The target was a bacterial dinitrogenase iron-molybdenum cofactor biosynthesis domain-containing protein, with the sequence: MRIAFTSTGKSWDSIIDSRFGRTEYIVIFDEETKTLELVDNSAVKNEAHGAGTATAQKMYEVKPDVLITGNGPGETAATALKNLNMKIYVDAHNLTLEQAYESYRNGALKEI

The starting binder was a 126-residue nanobody, with the sequence: QVQLVESGGGLVQAGGSLRLSCAVSGRTASKLNTGWFRQAPGKEREFVAGISSFLGGIYVADSAKGRFTISRDNAKNSVYLQMDSLKPEDTALYYCAATRRLLTKSGITPSDFDYWGQGTQVTVSS

In silico complex, binder last:
Amino acid sequence: MRIAFTSTGKSWDSIIDSRFGRTEYIVIFDEETKTLELVDNSAVKNEAHGAGTATAQKMYEVKPDVLITGNGPGETAATALKNLNMKIYVDAHNLTLEQAYESYRNGALKEI
Amino acid sequence: QVQLVESGGGLVQAGGSLRLSCAVSGRTASKLNTGWFRQAPGKEREFVAGISSFLGGIYVADSAKGRFTISRDNAKNSVYLQMDSLKPEDTALYYCAATRRLLTKSGITPSDFDYWGQGTQVTVSS
Repeated sequence: MRIAFTSTGKSWDSIIDSRFGRTEYIVIFDEETKTLELVDNSAVKNEAHGAGTATAQKMYEVKPDVLITGNGPGETAATALKNLNMKIYVDAHNLTLEQAYESYRNGALKEI
Repeated sequence: QVQLVESGGGLVQAGGSLRLSCAVSGRTASKLNTGWFRQAPGKEREFVAGISSFLGGIYVADSAKGRFTISRDNAKNSVYLQMDSLKPEDTALYYCAATRRLLTKSGITPSDFDYWGQGTQVTVSS
């Protein structure tokens, strides 16, 4: 499984970014290799409109199996994500990336 | 205060082996990602190998693949670099380094690391 997190930073102690569309970073953990990929999404802050769609496009480039986030994608971004075979888990508010992964593994996160 | 102390360097003939050790101490030592860098005279410091504190992901530079193995002893907060099939071009000052930042396949550079040891010299004779 390749697990994507919306993240406020570049550490396992970083907090989940509650915003899907304007997340600064996307961290991808590969459970098989135990290695990470970092996608710098900070350029999205320069978008007056379409931040969610731009971030959704990053998801199509990365193609994770799972997304863990806070609020989840808005309607426009969710529509953009429909063709991606990706499970979305939400409400990871105030969790570190480490805590969010543990909550996902324990079945404690809400799937939408 | 995080401290890193390297040991195990020395002089070895080409084809030989050495094992470097890095003792990591401090309140957050168990949460640090740790790596080895090296610097030959006149060259920039370059990444050799790294290991993530969470879930133990391993990263190895192309120049070291198949020859060098990184490992961690969590009970001792120590990280090891086993260097086999050593070549003269491996001659360098080897630094242990640590960071709270994630190690990623996107690239690992000296600027990603907050804490550095003093280095241990490895000299490989032909």

The site comprised target loop residues Lys10 to Asp13 and Thr33, strand residues Val27, Phe29 and Lys34 to Leu38, and helical residues Glu98, Tyr101 and Glu102. The binder's CDR2 lay against the target's aromatic residues and strands, its CDR3 ran between the Lys10 loop and the Leu36 strand, and its CDR1 supplied a salt bridge from Lys31 to target Glu98. Numbering is sequential along each chain and follows no antibody scheme.

All structures and outcomes here were computed, and no affinity was measured. Each trial was compared with the best design so far, called the incumbent.

## Trial 1: Positions 54 and 59

Two CDR2 edits were made, Phe54 to Trp and Tyr59 to Arg. Phe54 had packed against target Trp12, Glu98 and Tyr101, while Tyr59 had rested on target Thr35 and hydrogen-bonded to the Leu36 backbone. The predicted verdict was strongly destabilizing for binding, and the starting design stayed. The variant could not be placed reliably on the target. A bulkier ring at 54 or the loss of the ring at 59 could have been responsible.

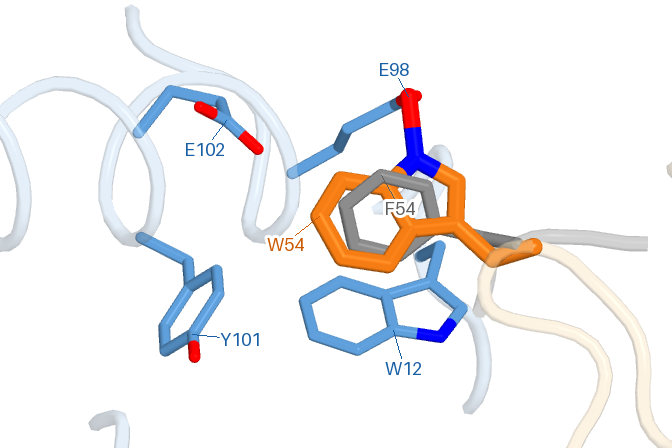
Binder Phe54 to Trp beside target Trp12, Glu98, Tyr101 and Glu102, with the old side chain gray, the new one orange and target residues blue. Here and below, any dashes link polar atoms that lie close in one sampled model; the text goes by what most predictions agree on, which may be fewer bonds.

## Trial 2: Position 101

In CDR3, Arg101, which sat close to the like charge of target Lys10, was changed to Asn. The binder bearing this edit was predicted to stick better, and it became the incumbent. Asn101 only grazed Lys10, so relief of repulsion was the likely benefit. Elsewhere, binder Leu55 gained packing on target Trp12, and binder Gly57 formed a backbone hydrogen bond with target Lys34.

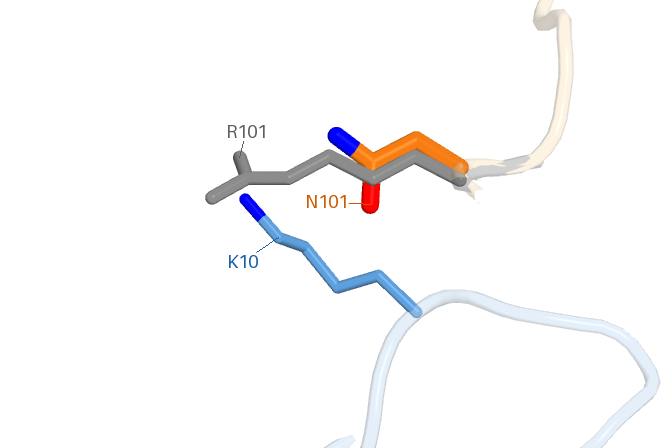
Binder Arg101 to Asn beside target Lys10.

## Trial 3: Position 100

The neighboring Arg100, which formed a salt bridge with target Asp13, was changed to Glu. In the model, this left the binder worse at binding, and the edit was dropped. Glu100 made only slight contact with target Ser11, and the recent gains at binder Leu55 and Gly57 disappeared. Replacing a positive charge with a negative one near Asp13 probably turned attraction into repulsion.

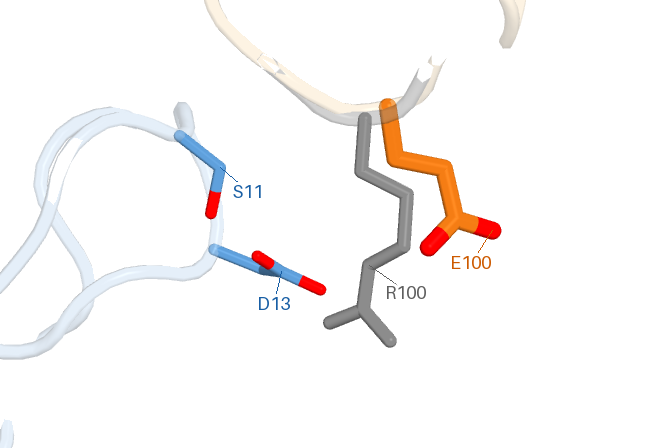
Binder Arg100 to Glu beside target Ser11 and Asp13.

## Trial 4: Positions 57 and 102

This trial combined Gly57 to Tyr with Leu102 to Trp. Gly57 had bonded to the backbone of target Lys34. Leu102, in CDR3, had shared a backbone hydrogen bond with target Lys10 and packed against Lys10, Ser11, Trp12, Val27 and Leu36. Recognition of the target was predicted to deteriorate sharply, and neither edit was kept. No dependable complex emerged. Both edits added much bulk, so crowding was plausible at either position.

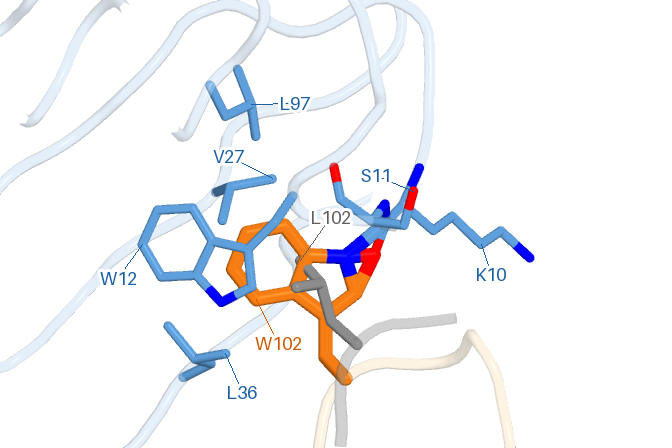
Binder Leu102 to Trp among target Lys10, Ser11, Trp12, Val27, Leu36 and Leu97.

## Trial 5: Positions 55 and 101

The edits were Leu55 to Tyr and Asn101 to Asp. Leu55, in CDR2, had packed against target Trp12, Phe29 and Tyr101, whereas Asn101 had only brushed target Lys10. The pair was computed to be stabilizing for binding, and both entered the incumbent.

Tyr55 kept the aromatic contacts, reached target Glu98 and hydrogen-bonded to target Glu102. Binder Asp101 packed on Lys10, and binder Phe54 gained contact with target Asp13. The binder lost its Lys31 salt bridge, its Gly57 hydrogen bond and the packing of Thr104 on target Leu36. Tyrosine suited an aromatic patch with an acidic rim, and aspartate suited a neighboring lysine, so either could have helped.

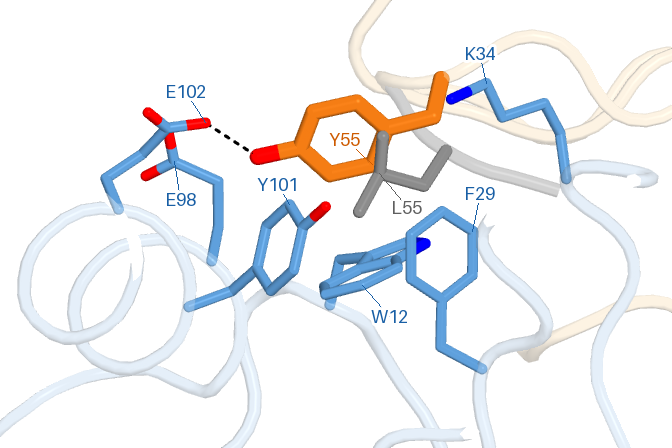
Binder Leu55 to Tyr among target Trp12, Phe29, Lys34, Glu98, Tyr101 and Glu102.

## Trial 6: Positions 57 and 59

Gly57 to Arg was paired with Tyr59 to Phe. Gly57 had lightly touched target Thr33, Lys34 and Thr35, and Tyr59 had held Thr35 and the Leu36 backbone. This binder was predicted to stick far worse than the incumbent and was discarded. Its position on the target was uncertain. Arginine brought bulk and positive charge toward Lys34, while phenylalanine lacked the tyrosine hydroxyl, and the two effects could not be separated.

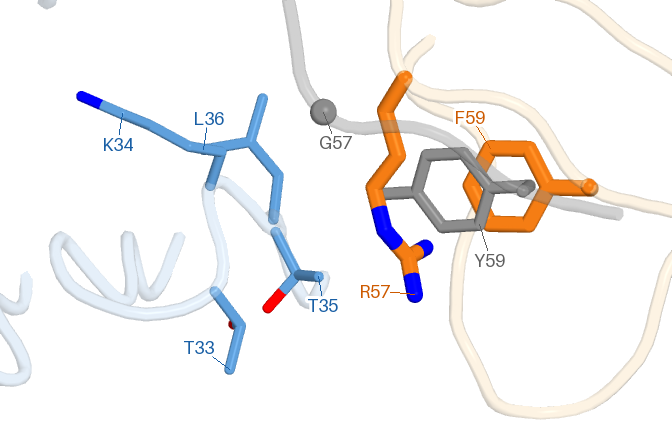
Binder Gly57 to Arg and Tyr59 to Phe beside target Thr33, Lys34, Thr35 and Leu36.

## Trial 7: Position 59

Tyr59, still against target Thr35 and bonded to the Leu36 backbone, was changed to Leu alone. The model left the binder much worse at binding, so tyrosine stayed. Leu59 found no consistent partner. Binder Tyr55 gained packing on target Glu102 and the Gly57 backbone bond returned, while binder Phe54 lost target Asp13. Leucine presumably lacked both the reach and the hydroxyl needed to hold the strand.

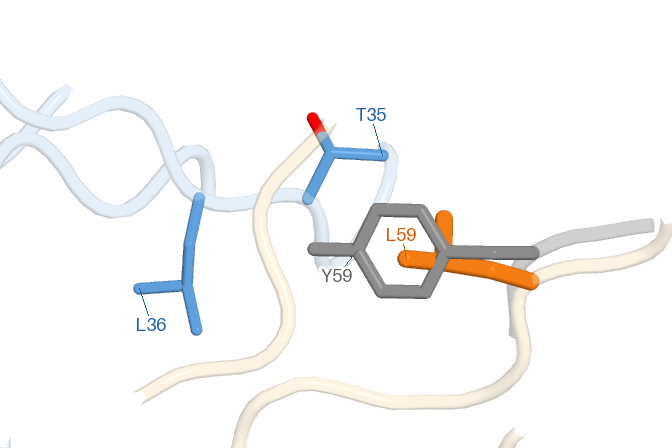
Binder Tyr59 to Leu beside target Thr35 and Leu36.

## Trial 8: Position 102

Leu102 was changed to Ile. It had bonded to the backbone of target Lys10 and packed on Lys10, Ser11, Trp12, Val27 and Leu36. Recognition was predicted to improve, and the edit was carried forward. Ile102 kept the backbone bond and exchanged contact with target Trp12 and Val27 for Leu38, while binder Arg100 lost its salt bridge to target Asp13. The pocket apparently accepted either isomer, and the contacts did not clearly explain the gain.

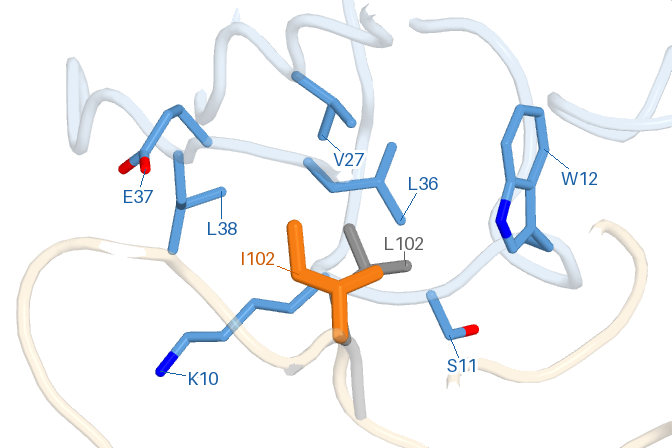
Binder Leu102 to Ile among target Lys10, Ser11, Trp12, Val27, Leu36 and Leu38.

## Trial 9: Positions 52 and 101

Ser52 to Glu, in CDR2, accompanied Asp101 to Tyr. Ser52 had scarcely reached target Lys34, and Asp101 had packed on target Lys10. The computed verdict was stabilizing, and this variant became the incumbent.

Glu52 packed on target Leu36, and the binder's new Tyr101 lay against Lys10. Binder Lys31 formed a salt bridge with target Asp13, binder Arg100 made a backbone hydrogen bond to target Ser11, and binder Ile102 reached target Val27. Binder Phe54 and Tyr55 lost contact with target Asp13 and Glu98, respectively. Either larger side chain may have improved packing, and a negative charge at 101 was evidently dispensable.

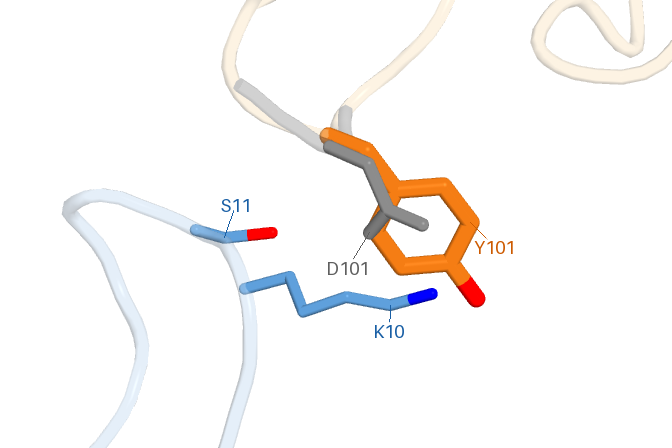
Binder Asp101 to Tyr beside target Lys10 and Ser11.

## Trial 10: Position 57

Gly57, in light contact with target Thr33 and Lys34, was changed to Glu. The resulting binder was expected to stick far worse, and glycine was retained. No credible binding arrangement was found, even though glutamate might have complemented Lys34. This lone edit suggested that the position had little room for a side chain, or needed a backbone shape that glycine adopts most easily.

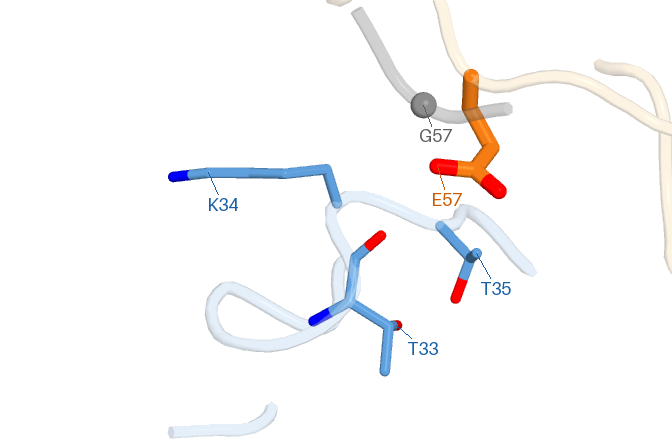
Binder Gly57 to Glu beside target Thr33, Lys34 and Thr35.

## Trial 11: Positions 55 and 59

The edits were Tyr55 to Leu and Tyr59 to Asp. Tyr55 had packed on target Trp12, Phe29 and Tyr101 and bonded to Glu102, while Tyr59 had held target Thr35 and Leu36. Modelled binding became much worse, and both tyrosines stayed.

Leu55 kept only target Phe29 and Tyr101, and Asp59 made no lasting contact. Binder Lys31 regained target Glu98, but the Glu52 packing and Arg100 backbone bond were lost. Given trial 7, removing Tyr59 could have been enough to cause the decline.

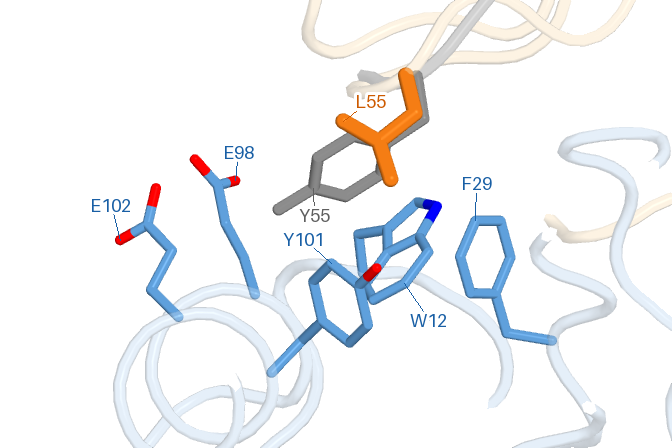
Binder Tyr55 to Leu among target Trp12, Phe29, Glu98, Tyr101 and Glu102.

## Trial 12: Positions 59 and 102

Tyr59 to Ser was combined with Ile102 to Phe. Tyr59 had gripped target Thr35 and Leu36, and Ile102 had packed on target Lys10, Ser11, Val27, Leu36 and Leu38. Recognition was predicted to deteriorate greatly, leaving the incumbent in place.

Ser59 had no stable contact. Phe102 kept the backbone bond to Lys10 and traded target Leu38 for Trp12 and Leu97. Binder Tyr55 gained target Lys34, while binder Lys31 and Arg100 lost their bonds to the target loop. Since Phe102 still occupied the pocket, the shortened residue at 59 was the likelier cause.

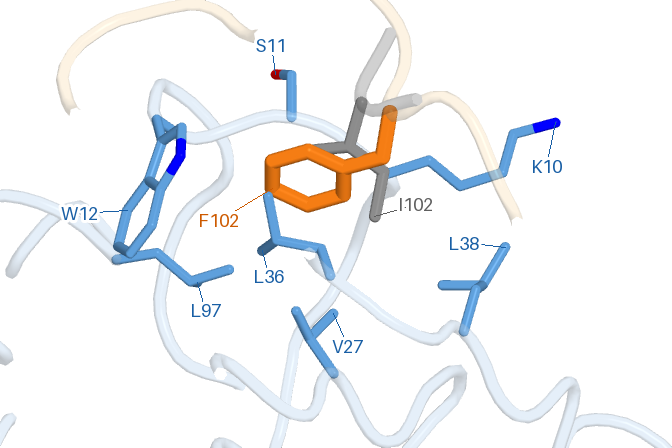
Binder Ile102 to Phe among target Lys10, Trp12, Val27, Leu36, Leu38 and Leu97.

## Trial 13: Position 55

Tyr55, which lay against target Trp12, Phe29 and Tyr101 and bonded to Glu102, was changed to Glu. The edit was computed to be strongly destabilizing and was rejected. Glu55 formed a salt bridge with target Lys34, but it kept only Phe29 of the aromatic partners and sat near the like charge of Glu102. Binder Phe54 gained target Tyr101, and binder Arg100 lost its backbone bond. The salt bridge apparently could not offset the repulsion and lost packing.

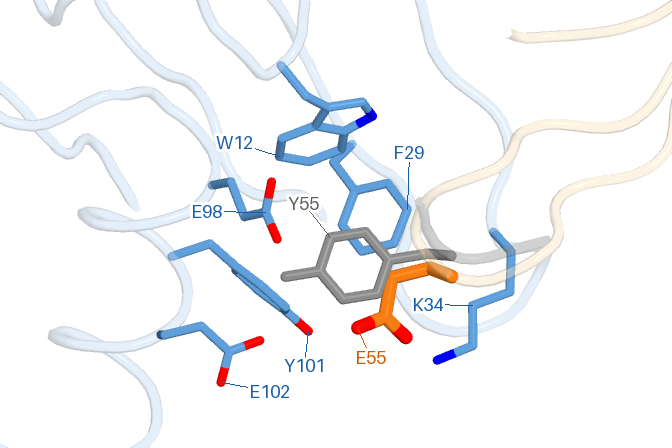
Binder Tyr55 to Glu among target Trp12, Phe29, Lys34, Tyr101 and Glu102.

## Trial 14: Positions 52 and 102

Glu52 to Asn was made with Ile102 to Ser. Glu52 had packed on target Leu36, and Ile102 had filled the pocket between the target's Lys10 loop and Val27, Leu36 and Leu38. This binder was predicted to stick far worse and was set aside.

Asn52 hardly reached Leu36. Ser102 touched target Ser11 and bonded to the Trp12 backbone, but gave up the hydrophobic contacts and the Lys10 backbone bond. Binder Ser106 bonded to the target Leu38 backbone, while binder Lys31 lost its salt bridge. Emptying the pocket was a plausible cause, although Asn52 may have contributed.

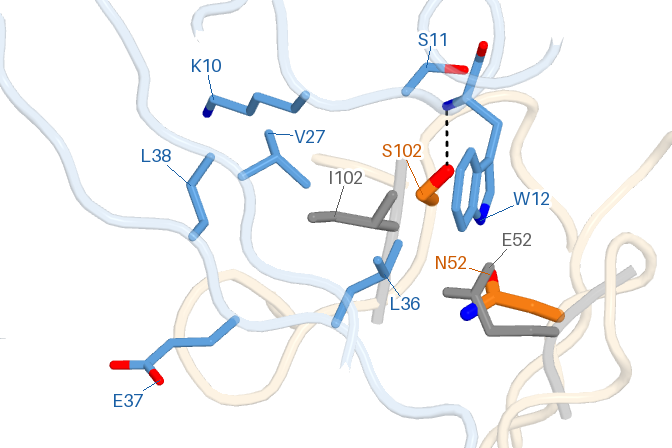
Binder Ile102 to Ser and Glu52 to Asn near target Lys10, Ser11, Trp12, Val27, Leu36 and Leu38.

## Trial 15: Position 102

Ile102, packed on target Lys10, Ser11, Val27, Leu36 and Leu38, was returned to Leu. In the model, the binder appeared no better or worse at binding, and isoleucine stayed. Leu102 kept the backbone bond to Lys10 and exchanged Leu38 for Trp12, while binder Glu52 gained a hydrogen bond to target Trp12. The advantage of isoleucine in trial 8 may therefore have depended on the surrounding residues.

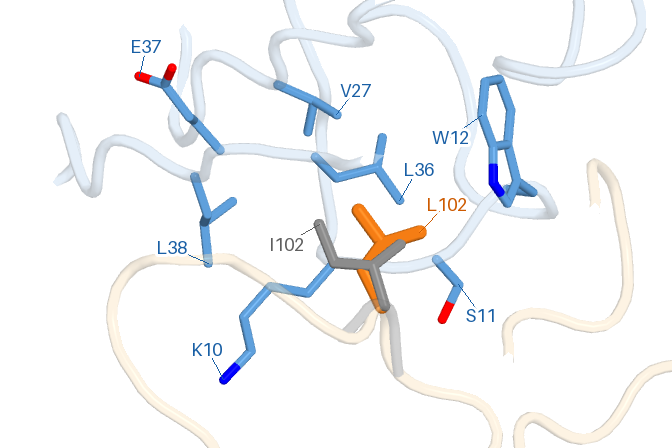
Binder Ile102 to Leu among target Lys10, Ser11, Trp12, Val27, Leu36 and Leu38.

## Trial 16: Positions 57 and 103

The edits were Gly57 to Asp and, in CDR3, Leu103 to Asn. Gly57 had skimmed target Thr33 and Lys34, and Leu103 had skimmed target Leu36. Predicted recognition deteriorated steeply, and neither edit was adopted. The model gave no trustworthy placement. This echoed the other replacements of Gly57, so little could be inferred about Asn103.

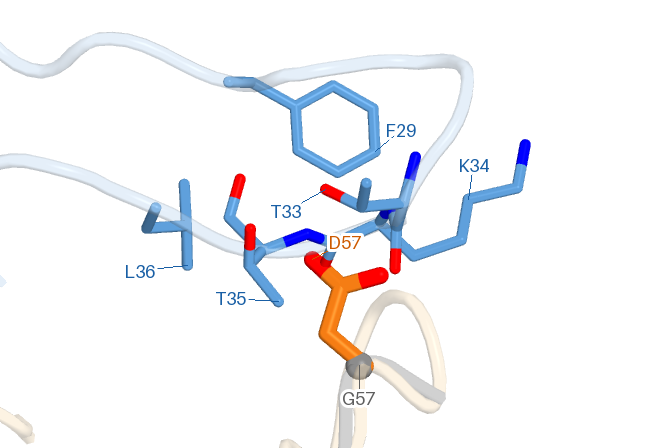
Binder Gly57 to Asp, laid onto the earlier design's pose, beside target Phe29, Thr33, Lys34, Thr35 and Leu36.

## Trial 17: Positions 101 and 103

Binder Tyr101 to Lys was paired with Leu103 to Glu. Tyr101 had packed on target Lys10, and Leu103 had lightly touched target Leu36. The predicted verdict was strongly destabilizing, and the incumbent stood. The complex could not be modelled with confidence. Lysine restored a positive charge near Lys10, and glutamate placed a charge near hydrophobic Leu36, so either could have done harm.

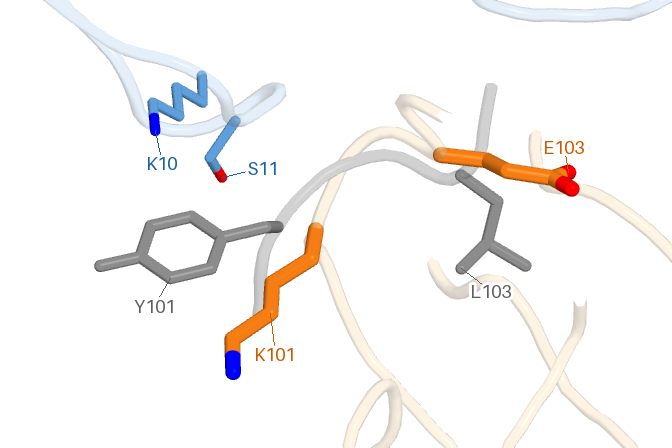
Binder Tyr101 to Lys and Leu103 to Glu, with target Lys10 and Ser11.

## The final design

The best design overall came from trial 9, with the sequence: QVQLVESGGGLVQAGGSLRLSCAVSGRTASKLNTGWFRQAPGKEREFVAGIESFYGGIYVADSAKGRFTISRDNAKNSVYLQMDSLKPEDTALYYCAATRYILTKSGITPSDFDYWGQGTQVTVSS

It differed from the start by Ser52 to Glu, Leu55 to Tyr, Arg101 to Tyr and Leu102 to Ile. Its interface was modelled with confidence, and its predicted binding was far better than that of the starting design.

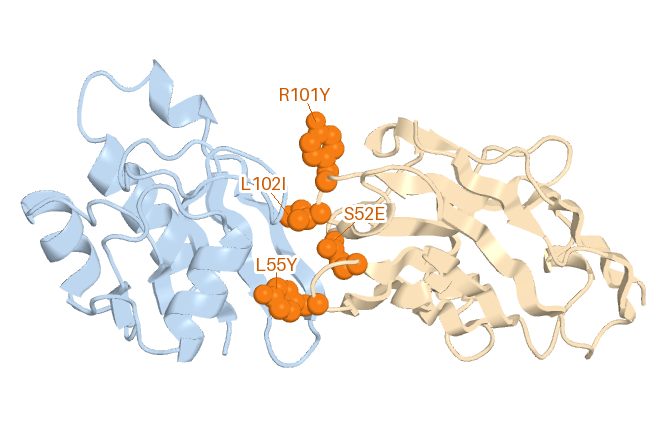
The final complex, with the target pale blue, the binder pale orange and side chains that differ from the start as orange spheres.

## What the target wants

In CDR2, the predictions favored Tyr59 against target Thr35 and the Leu36 backbone, and glycine at 57, since every variant replacing either fared far worse. They favored a hydrophobic residue at 55 against the target's aromatic patch, with tyrosine also able to bond to Glu102. Binder Phe54 on target Trp12 and binder Glu52 on target Leu36 added packing, although neither was tested alone.

In CDR3, the predictions favored isoleucine or leucine at 102, filling the hydrophobic pocket while its backbone bonded to target Lys10. Position 101 accepted neutral or acidic residues, with tyrosine in the best design. The choices they disfavored were a positive charge at 101 beside target Lys10, a negative charge at 100 near target Asp13 or at 55 near target Glu102, and probably a small polar residue at 102.